# Substitutions in a minibinder against a putative ring-cleavage extradiol dioxygenase

The target is a putative ring-cleavage extradiol dioxygenase from Nitrososphaeraceae.

Target sequence: MKQNSNSRKKSSNRQRSNNKDIKNDKMKVRKVIETCIYSHDLGSLKKFYSDILGLKVVDEEEGKFVFLKAGASMLLVFNSDRTFPSNDKLPPHGAYGNIHFALEIETGDYEKWKEHLAQNGVAIELEVNWKEARSLYFRDPSGNLVELITPGAWPVDC

Starting binder sequence: GVTINLKMSADAMRRMIEALARQVGPGTGLQPTVVIDLTDPDAEIDEDDLAELIEAFRGMSPEEQRQLLALLAEVHEKAEYLKRQQ

Predicted starting complex, target first:
């Protein structure tokens, strides 16, 4: 009679499992799908991200925005001057400092990226060798901190 | 450009950042490329490499000095996280 009782000692896990079922795979966040940045000079940012970093422009409106594709995610560039009607909450560099984001590159392309950035006059501010990845840090024309990183640093799915 | 390569642990990086913060001043603005190698968790920073970095840092403009310190602090926070991973 106690055999089921010992198995049922895991029933408290069943109650927590019921909560896990409510939070199961049907109802989850999958990824960060867009990163938004703001600038007074969309033209310079468009050239930087499309011509130098190779992101594909998928939509734009002169003076308002440029939307670029970065693999499976989006980079949205907005004109900070055109956010005036909704200006009460959007700082030029974020609430607590410069805006930073990272773009993933192939490990085998790291040295090519260094050479490419140098050839295009982009100064590399810092390089970091992590245990299982490498990073290049530099600024876009608006002063945002951009990082190119190889896979392996973060526990994320490929 | 000048490239300065430094191998160190995450703990040593904190001490390096503190040393650089004491060196903030009016430089004239040649910015080296700094490479931080964190692959060895037991590495001690080479004193000659640190001295070279300090000298280059003192030559950077105040804006470049602030930007590098902020970036190194952010990298150090990431390094502390990655050090704890299995």
């Amino acid at each position: 009679m106690k055999q089921n009782s010992n198995s049922r000692k895991k029933s408290s896990n069943r109650q927590r499992s019921n909560n896990k079922d409510i939070k199961n795979d049907k109802m989850k966040v999958r990824k960060v799908i867009e990163t938004c940045i703001y600038s007074h000079d969309l033209g310079s940012l468009k050239k930087f991200y499309s011509d130098i970093l190779g992101l594909k422009v998928v939509d734009e409106e002169e003076g308002k925005f440029v939307f670029l594709k970065a693999g499976a995610s989006m980079l949205l560039v907005f004109n900070s001057d055109r956010t005036f009607p909704s200006n009460d909450k959007l700082p030029p560099h974020g609430a607590y400092g410069n805006i930073h984001f990272a773009l993933e590159i192939e490990t085998g392309d790291y040295e090519k990226w260094k050479e490419h950035l140098a050839q295009n006059g982009v100064a590399i501010e810092l390089e970091v060798n992590w245990k299982e990845a490498r990073s290049l840090y530099f600024r876009d024309p608006s002063g945002n901190l951009v990082e190119l990183i190889t896979p392996g640093a973060w526990p994320v799915d490929c | 450009g000048v490239t300065i390569n430094l191998k160190m642990s995450a703990d040593a990086m904190r001490r390096m950042i503190e040393a650089l913060a004491r060196q903030v001043g009016p430089g004239t603005g040649l910015q080296p490329t700094v490479v931080i190698d964190l692959t060895d968790p037991d590495a001690e920073i080479d004193e000659d490499d640190l001295a070279e970095l300090i000298e280059a840092f003192r030559g950077m403009s105040p804006e470049e000095q602030r930007q590098l310190l902020a970036l190194l602090a952010e990298v150090h926070e990431k390094a502390e996280y990655l050090k704890r991973q299995q």

All structures and binding effects described here are computed, and none has been measured.

## Design 1: L72F and Y81N

The predicted effect of L72F and Y81N on target engagement is negligible, so the starting binder remains the working design. Both positions lie in the binder's helix 3. Phe72 rests on target Leu126 as leucine did. Asn81 gives up most of the tyrosine's contact with target Trp154, but binder Gln85 now meets that ring, which may compensate.

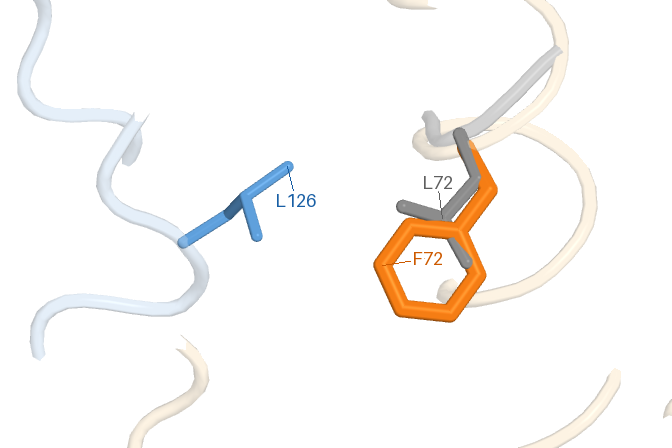
L72F beside target Leu126, with the old side chain in gray, the new one in orange and the target in blue. Throughout, dashed lines are the polar contacts of just the one model drawn; a bond that most other predictions lack is treated as absent in the text.

## Design 2: V24Q and T39S

Compared with the working design, the binder carrying V24Q and T39S shows a gain in predicted affinity, and both loop substitutions are kept. Binder position 24 has no lasting target contact before or after. Where Thr39 leaned on target Asn129, Ser39 forms a backbone-to-backbone hydrogen bond with it. Binder Ile36 gains contact with target Leu126, while binder Lys78 leaves target Trp154. The smaller serine may let the backbones pair more closely, though its effect is not separated from V24Q.

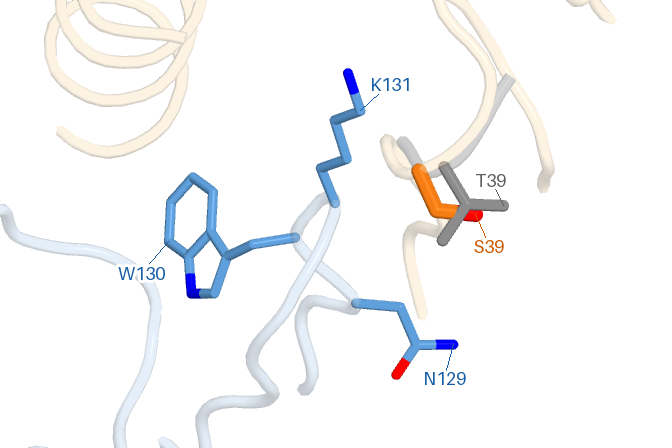
T39S with target Asn129, Trp130 and Lys131.

## Design 3: E74K and L82S

Under E74K and L82S, modelled binding is worse, and neither is kept. In helix 3, Lys74 still lies against target His100 despite the charge reversal. Leu82 covered target Trp130, Ala153 and Trp154, whereas Ser82 only grazes target Lys131. Losing this hydrophobic cover is the likelier cause, and new contacts from binder Gln67, Lys78 and Tyr81 apparently fail to offset it.

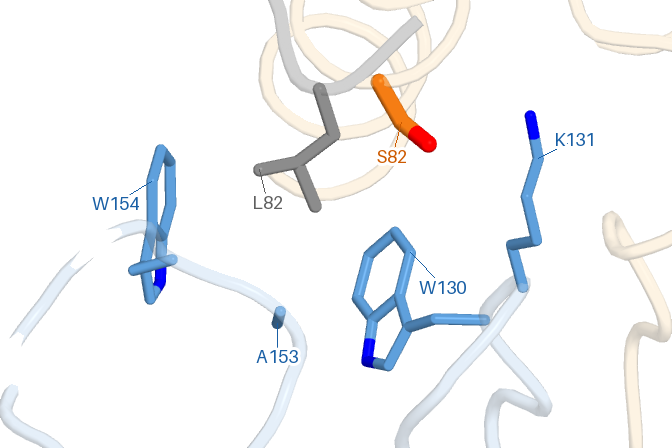
L82S with target Trp130, Lys131, Ala153 and Trp154.

## Design 4: T28E and Q85V

T28E and Q85V improve predicted target engagement, and both enter the working design. Binder loop position 28 stays off the interface. Near the end of helix 3, Gln85 only brushed target Pro155, while Val85 sits against both Trp154 and Pro155, rings that suit a nonpolar partner. Binder Lys78 regains target Trp154, and hydrogen bonds form from binder Asp37 to target Asn129 and from binder Gln86 to the backbone of target Ala153. Binder Ile36 loses target Leu126. The contacts suggest a role for Val85 without isolating it.

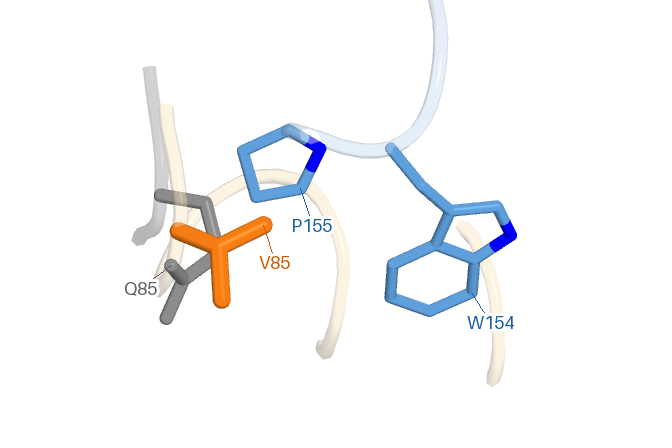
Q85V with target Trp154 and Pro155.

## Design 5: L82A and Q86Y

Against the working design, the binder carrying L82A and Q86Y shows a large loss of predicted affinity and is set aside. Ala82 keeps none of the leucine's contacts with target Trp130, Ala153 and Trp154. At the binder's terminus, Tyr86 trades the hydrogen bond to target Ala153 for contact with target Lys131, and binder Val85 leaves target Trp154. Shortening residue 82 again accompanies a loss, suggesting that this patch needs hydrophobic bulk.

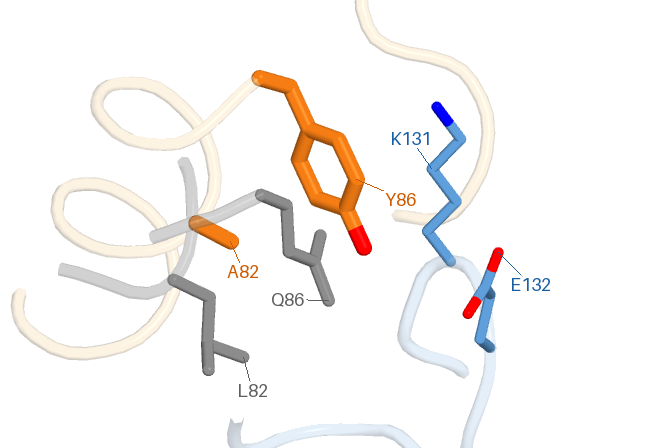
Q86Y and L82A with target Lys131 and Glu132, the old binder overlaid on the new pose.

## Design 6: A70L, L71E and V75Y

Under A70L, L71E and V75Y, all in helix 3, predicted binding is far worse, and the working design stands. The variant cannot be placed reliably on the target, so its contacts are unknown. Ala70 had no stable partner, but Leu71 lay on target Glu125, Leu126, Tyr137 and Leu145, and Val75 on target Leu126, Val128, Trp130 and Tyr137. Plausibly, Glu71 brings charge into a largely hydrophobic site beside another acid, while Tyr75 overfills the valine's space.

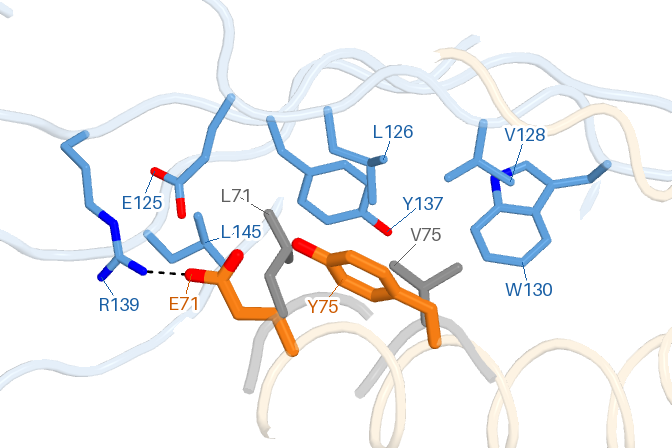
V75Y and L71E with target Glu125, Leu126, Val128, Trp130, Tyr137 and Leu145.

## Design 7: P32V, Q67R and K78R

With P32V, Q67R and K78R, computed target engagement improves, and all three are carried forward. In binder strand 2, Val32 lightly touches target Ile124 and Glu125, where proline had no steady contact. Binder Thr33 now rests on target Ile124 and hydrogen-bonds to its backbone, and binder Val34 pairs backbones with target Glu125. Proline constrains the backbone and lacks an amide hydrogen, so removing it may let the strand pairing extend.

In helix 3, Arg67 turns glutamine's faint contacts into a salt bridge with target Glu125 and packing against the like-charged target Arg139. Arg78 preserves lysine's salt bridge to target Glu147 and its contacts with Trp130 and Trp154. Binder Ser39 loses its backbone bond, and binder Leu71 and Leu82 lose target Glu125 and Trp154, respectively. No single substitution can take the credit.

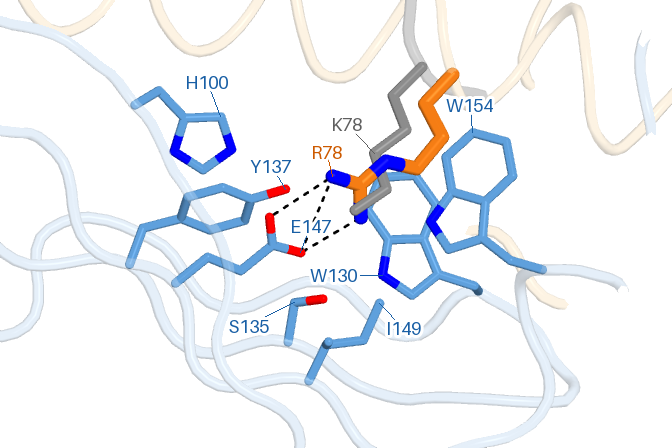
K78R with target residues including Trp130, Tyr137, Glu147 and Trp154.

## Design 8: L71W and L72F

Relative to the working design, the binder carrying L71W and L72F shows a steep drop in expected affinity and is discarded. Trp71 retains target Leu126, Tyr137 and Leu145 and adds a hydrogen bond to Glu125. However, Phe72 leaves target Leu126, and binder Thr33 and Val34 lose their bonds to target Ile124 and Glu125. Because L72F is tolerated in design 1, the bulky tryptophan is the stronger suspect, perhaps prying the strand's end away.

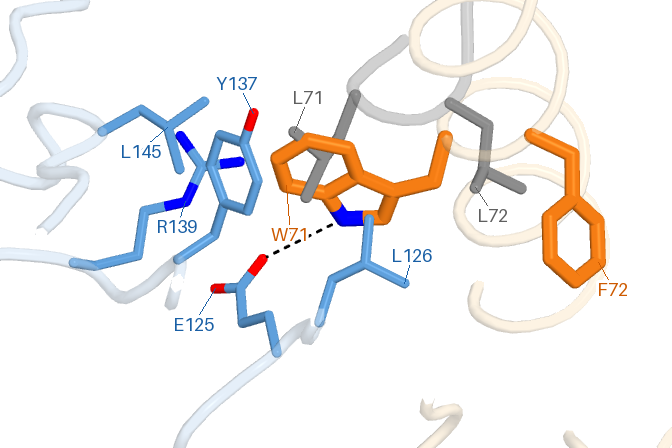
L71W and L72F with target Glu125, Leu126, Tyr137, Arg139 and Leu145.

## Design 9: V75L and V85S

Under V75L and V85S, modelled binding is much worse, and both are dropped. Leu75 keeps target Trp130 and Tyr137 but exchanges Val128 for Leu126. Binder Asp37 loses its hydrogen bond to target Asn129, and binder Ser39 its contact with target Lys131. Val85 no longer has a steady partner in the working design, and Ser85 finds none. This points to position 75, where shape seems to matter beyond hydrophobicity.

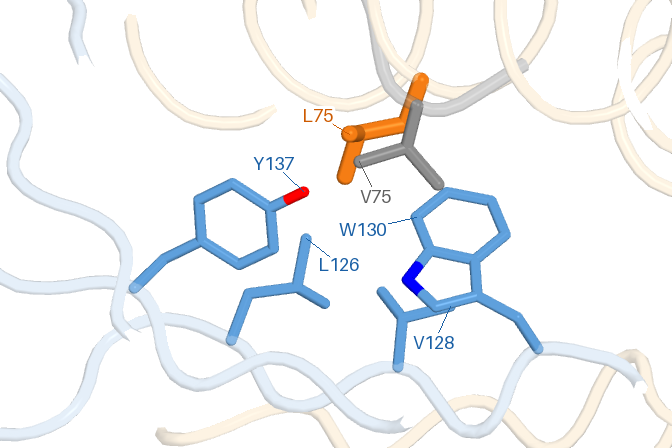
V75L with target Leu126, Val128, Trp130 and Tyr137.

## Design 10: V32N and L82P

V32N and L82P sharply reduce predicted target engagement, leaving the working design unchanged. Asn32 loses the valine's light touch on target Ile124 and Glu125, and the bonds from binder Thr33 and Val34 to those residues disappear. Pro82 abandons target Trp130 and Ala153 and may also distort helix 3. Either change could account for the loss.

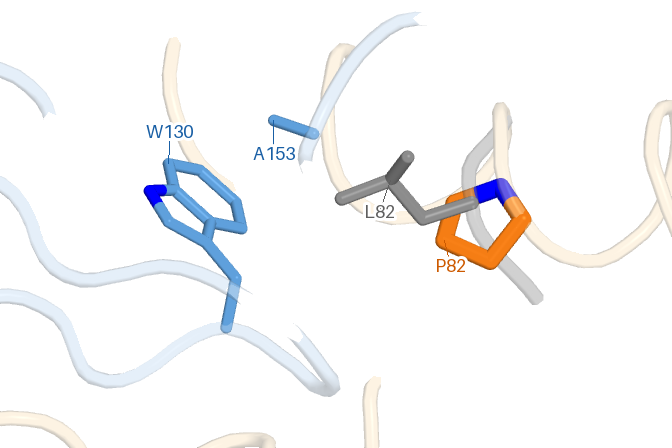
L82P with target Trp130 and Ala153.

## Design 11: R67E and E74S

Compared with the working design, the binder carrying R67E and E74S shows little change in predicted affinity and is not adopted. Glu67 still lies against target Arg139, but the salt bridge with target Glu125 becomes a meeting of like charges. Ser74 sheds only marginal contacts with target His100 and Leu145. Charge at binder position 67 may matter little because either sign finds one attractive and one repulsive neighbor.

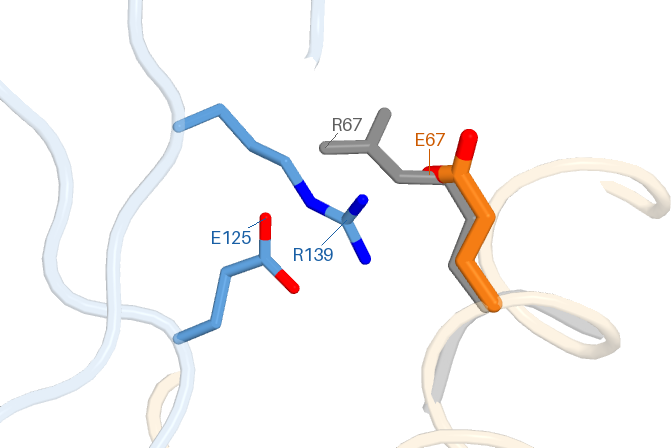
R67E with target Glu125 and Arg139.

## Design 12: S39A and R67Q

Under S39A and R67Q, computed binding is essentially unaffected, and the working design stays. Ala39 touches target Lys131 as serine did, so the hydroxyl appears dispensable. Gln67 keeps target Arg139 but loses the salt bridge to target Glu125, which binder Leu71 now contacts. This reversion suggests that Q67R is not the main source of the gain in design 7.

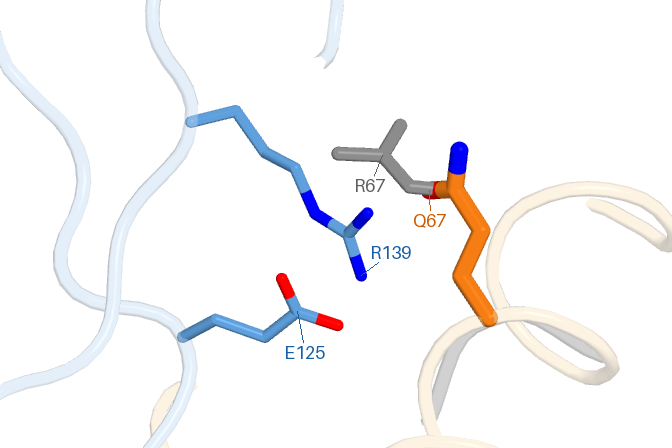
R67Q with target Glu125 and Arg139.

## Design 13: L71M and V85H

With L71M and V85H, predicted target engagement is comparable to that of the working design, which is retained. Met71 keeps the leucine's contacts with target Leu126, Tyr137 and Leu145 and adds Glu125. A flexible nonpolar chain of similar size seems to fit here. His85, like the valine, has no persistent target contact.

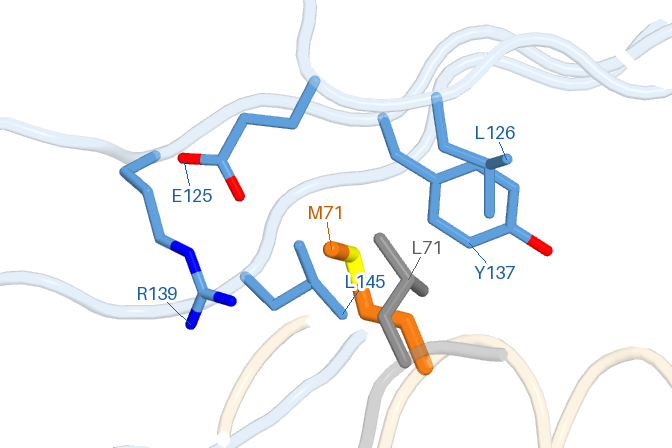
L71M with target Glu125, Leu126, Tyr137, Arg139 and Leu145.

## Design 14: D37N and R67T

Against the working design, the binder carrying D37N and R67T shows a loss of modelled affinity and is not kept. In strand 2, Asn37 stays against target Asn129 but lacks the aspartate's hydrogen bond. Thr67 scarcely reaches target Glu125 and Arg139, and binder Val34 loses its backbone bond to Glu125. Since the salt bridge is expendable in designs 11 and 12, the lost hydrogen bonds or reduced packing on target Arg139 are likelier explanations.

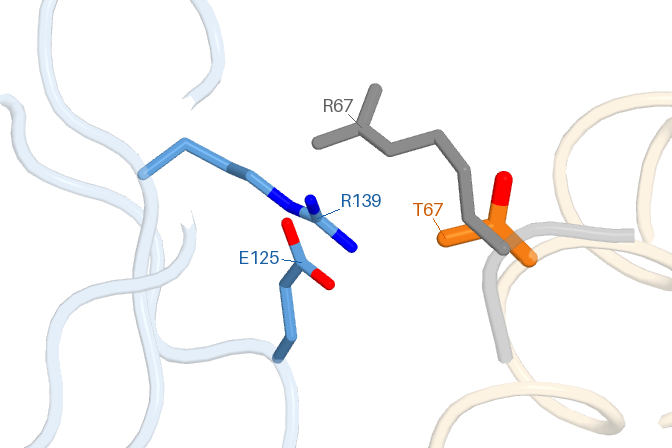
R67T with target Glu125 and Arg139.

## Design 15: R67W, L71I and Y81Q

Under R67W, L71I and Y81Q, predicted binding is worse, and none is carried forward. Trp67 loses the salt bridge and spreads over target Arg139, Gly143 and Leu145. Ile71 keeps the leucine's partners and adds target Glu125, while Gln81 retains little of the tyrosine's contact with target Trp154. Binder Asp37 loses its hydrogen bond to target Asn129, although binder Ser39 gains a backbone bond there. These mixed changes do not identify a cause.

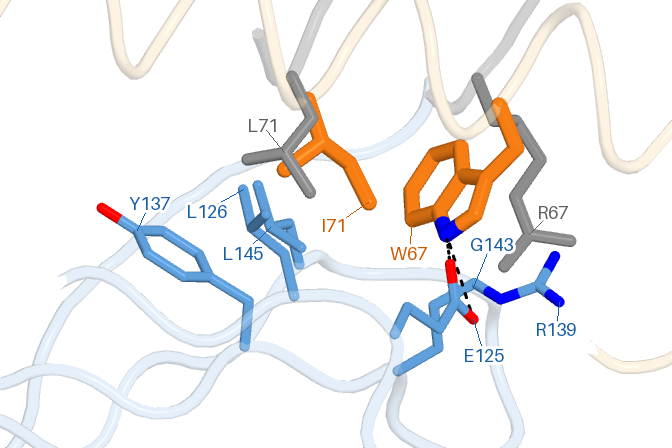
L71I and R67W with target Glu125, Leu126, Tyr137, Arg139, Gly143 and Leu145.

## Design 16: L71Y and V75A

L71Y and V75A greatly reduce computed target engagement, and both are rejected. Tyr71 hydrogen-bonds to target Glu125 but loses target Tyr137. Ala75 also loses that ring and only skims target Val128 and Trp130. Binder Asp37 loses its hydrogen bond, and binder Ser39 leaves target Lys131. Extra bulk at position 71 and too little at 75 probably spoil the fit of the helix.

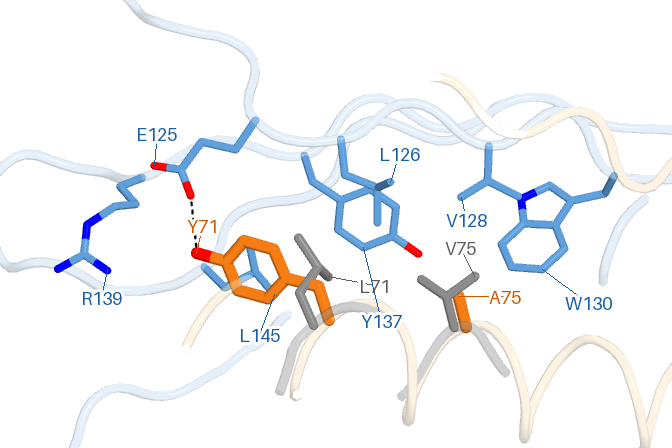
L71Y and V75A with target Glu125, Leu126, Val128, Trp130, Tyr137 and Leu145.

## The resulting binder

The best binder overall is design 7, which carries V24Q, T28E, P32V, T39S, Q67R, K78R and Q85V. It is predicted to bind far better than the start, and its interface is modelled with confidence.

Final sequence: GVTINLKMSADAMRRMIEALARQQGPGEGLQVTVVIDLSDPDAEIDEDDLAELIEAFRGMSPEEQRRLLALLAEVHERAEYLKRVQ

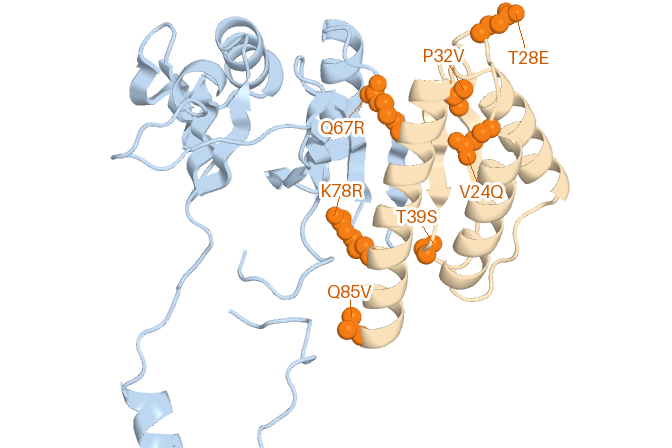
The final complex, with the target in pale blue, the binder in pale orange and side chains that differ from the start as orange spheres.

## What the target wants from a binder

The predictions favor a binder strand and adjoining loop, residues 33 to 38, hydrogen-bonded along target Ile124 to Asn129. Strand-friendly valine at binder position 32 accompanies the extended pairing, which is absent with asparagine or the original proline. Binder Asp37 adds a hydrogen bond to target Asn129, and binder Leu38 covers target Val128 and Trp130.

They also favor closely sized nonpolar side chains on helix 3. Position 71 takes leucine or methionine against target Leu126, Tyr137 and Leu145. Position 75 takes valine against target Val128, Trp130 and Tyr137, and position 82 takes leucine against target Trp130 and Ala153. Arginine or lysine at 78 lies along the target's tryptophans and pairs with its Glu147. Binder positions 39, 67, 74 and 85 appear more permissive, with 67 accepting long polar chains regardless of charge.

The predictions disfavor an acid or aromatic ring at binder position 71, a larger or smaller residue at 75, and a small residue or proline at 82. Because every design combines substitutions, these preferences remain inferences from recurring patterns.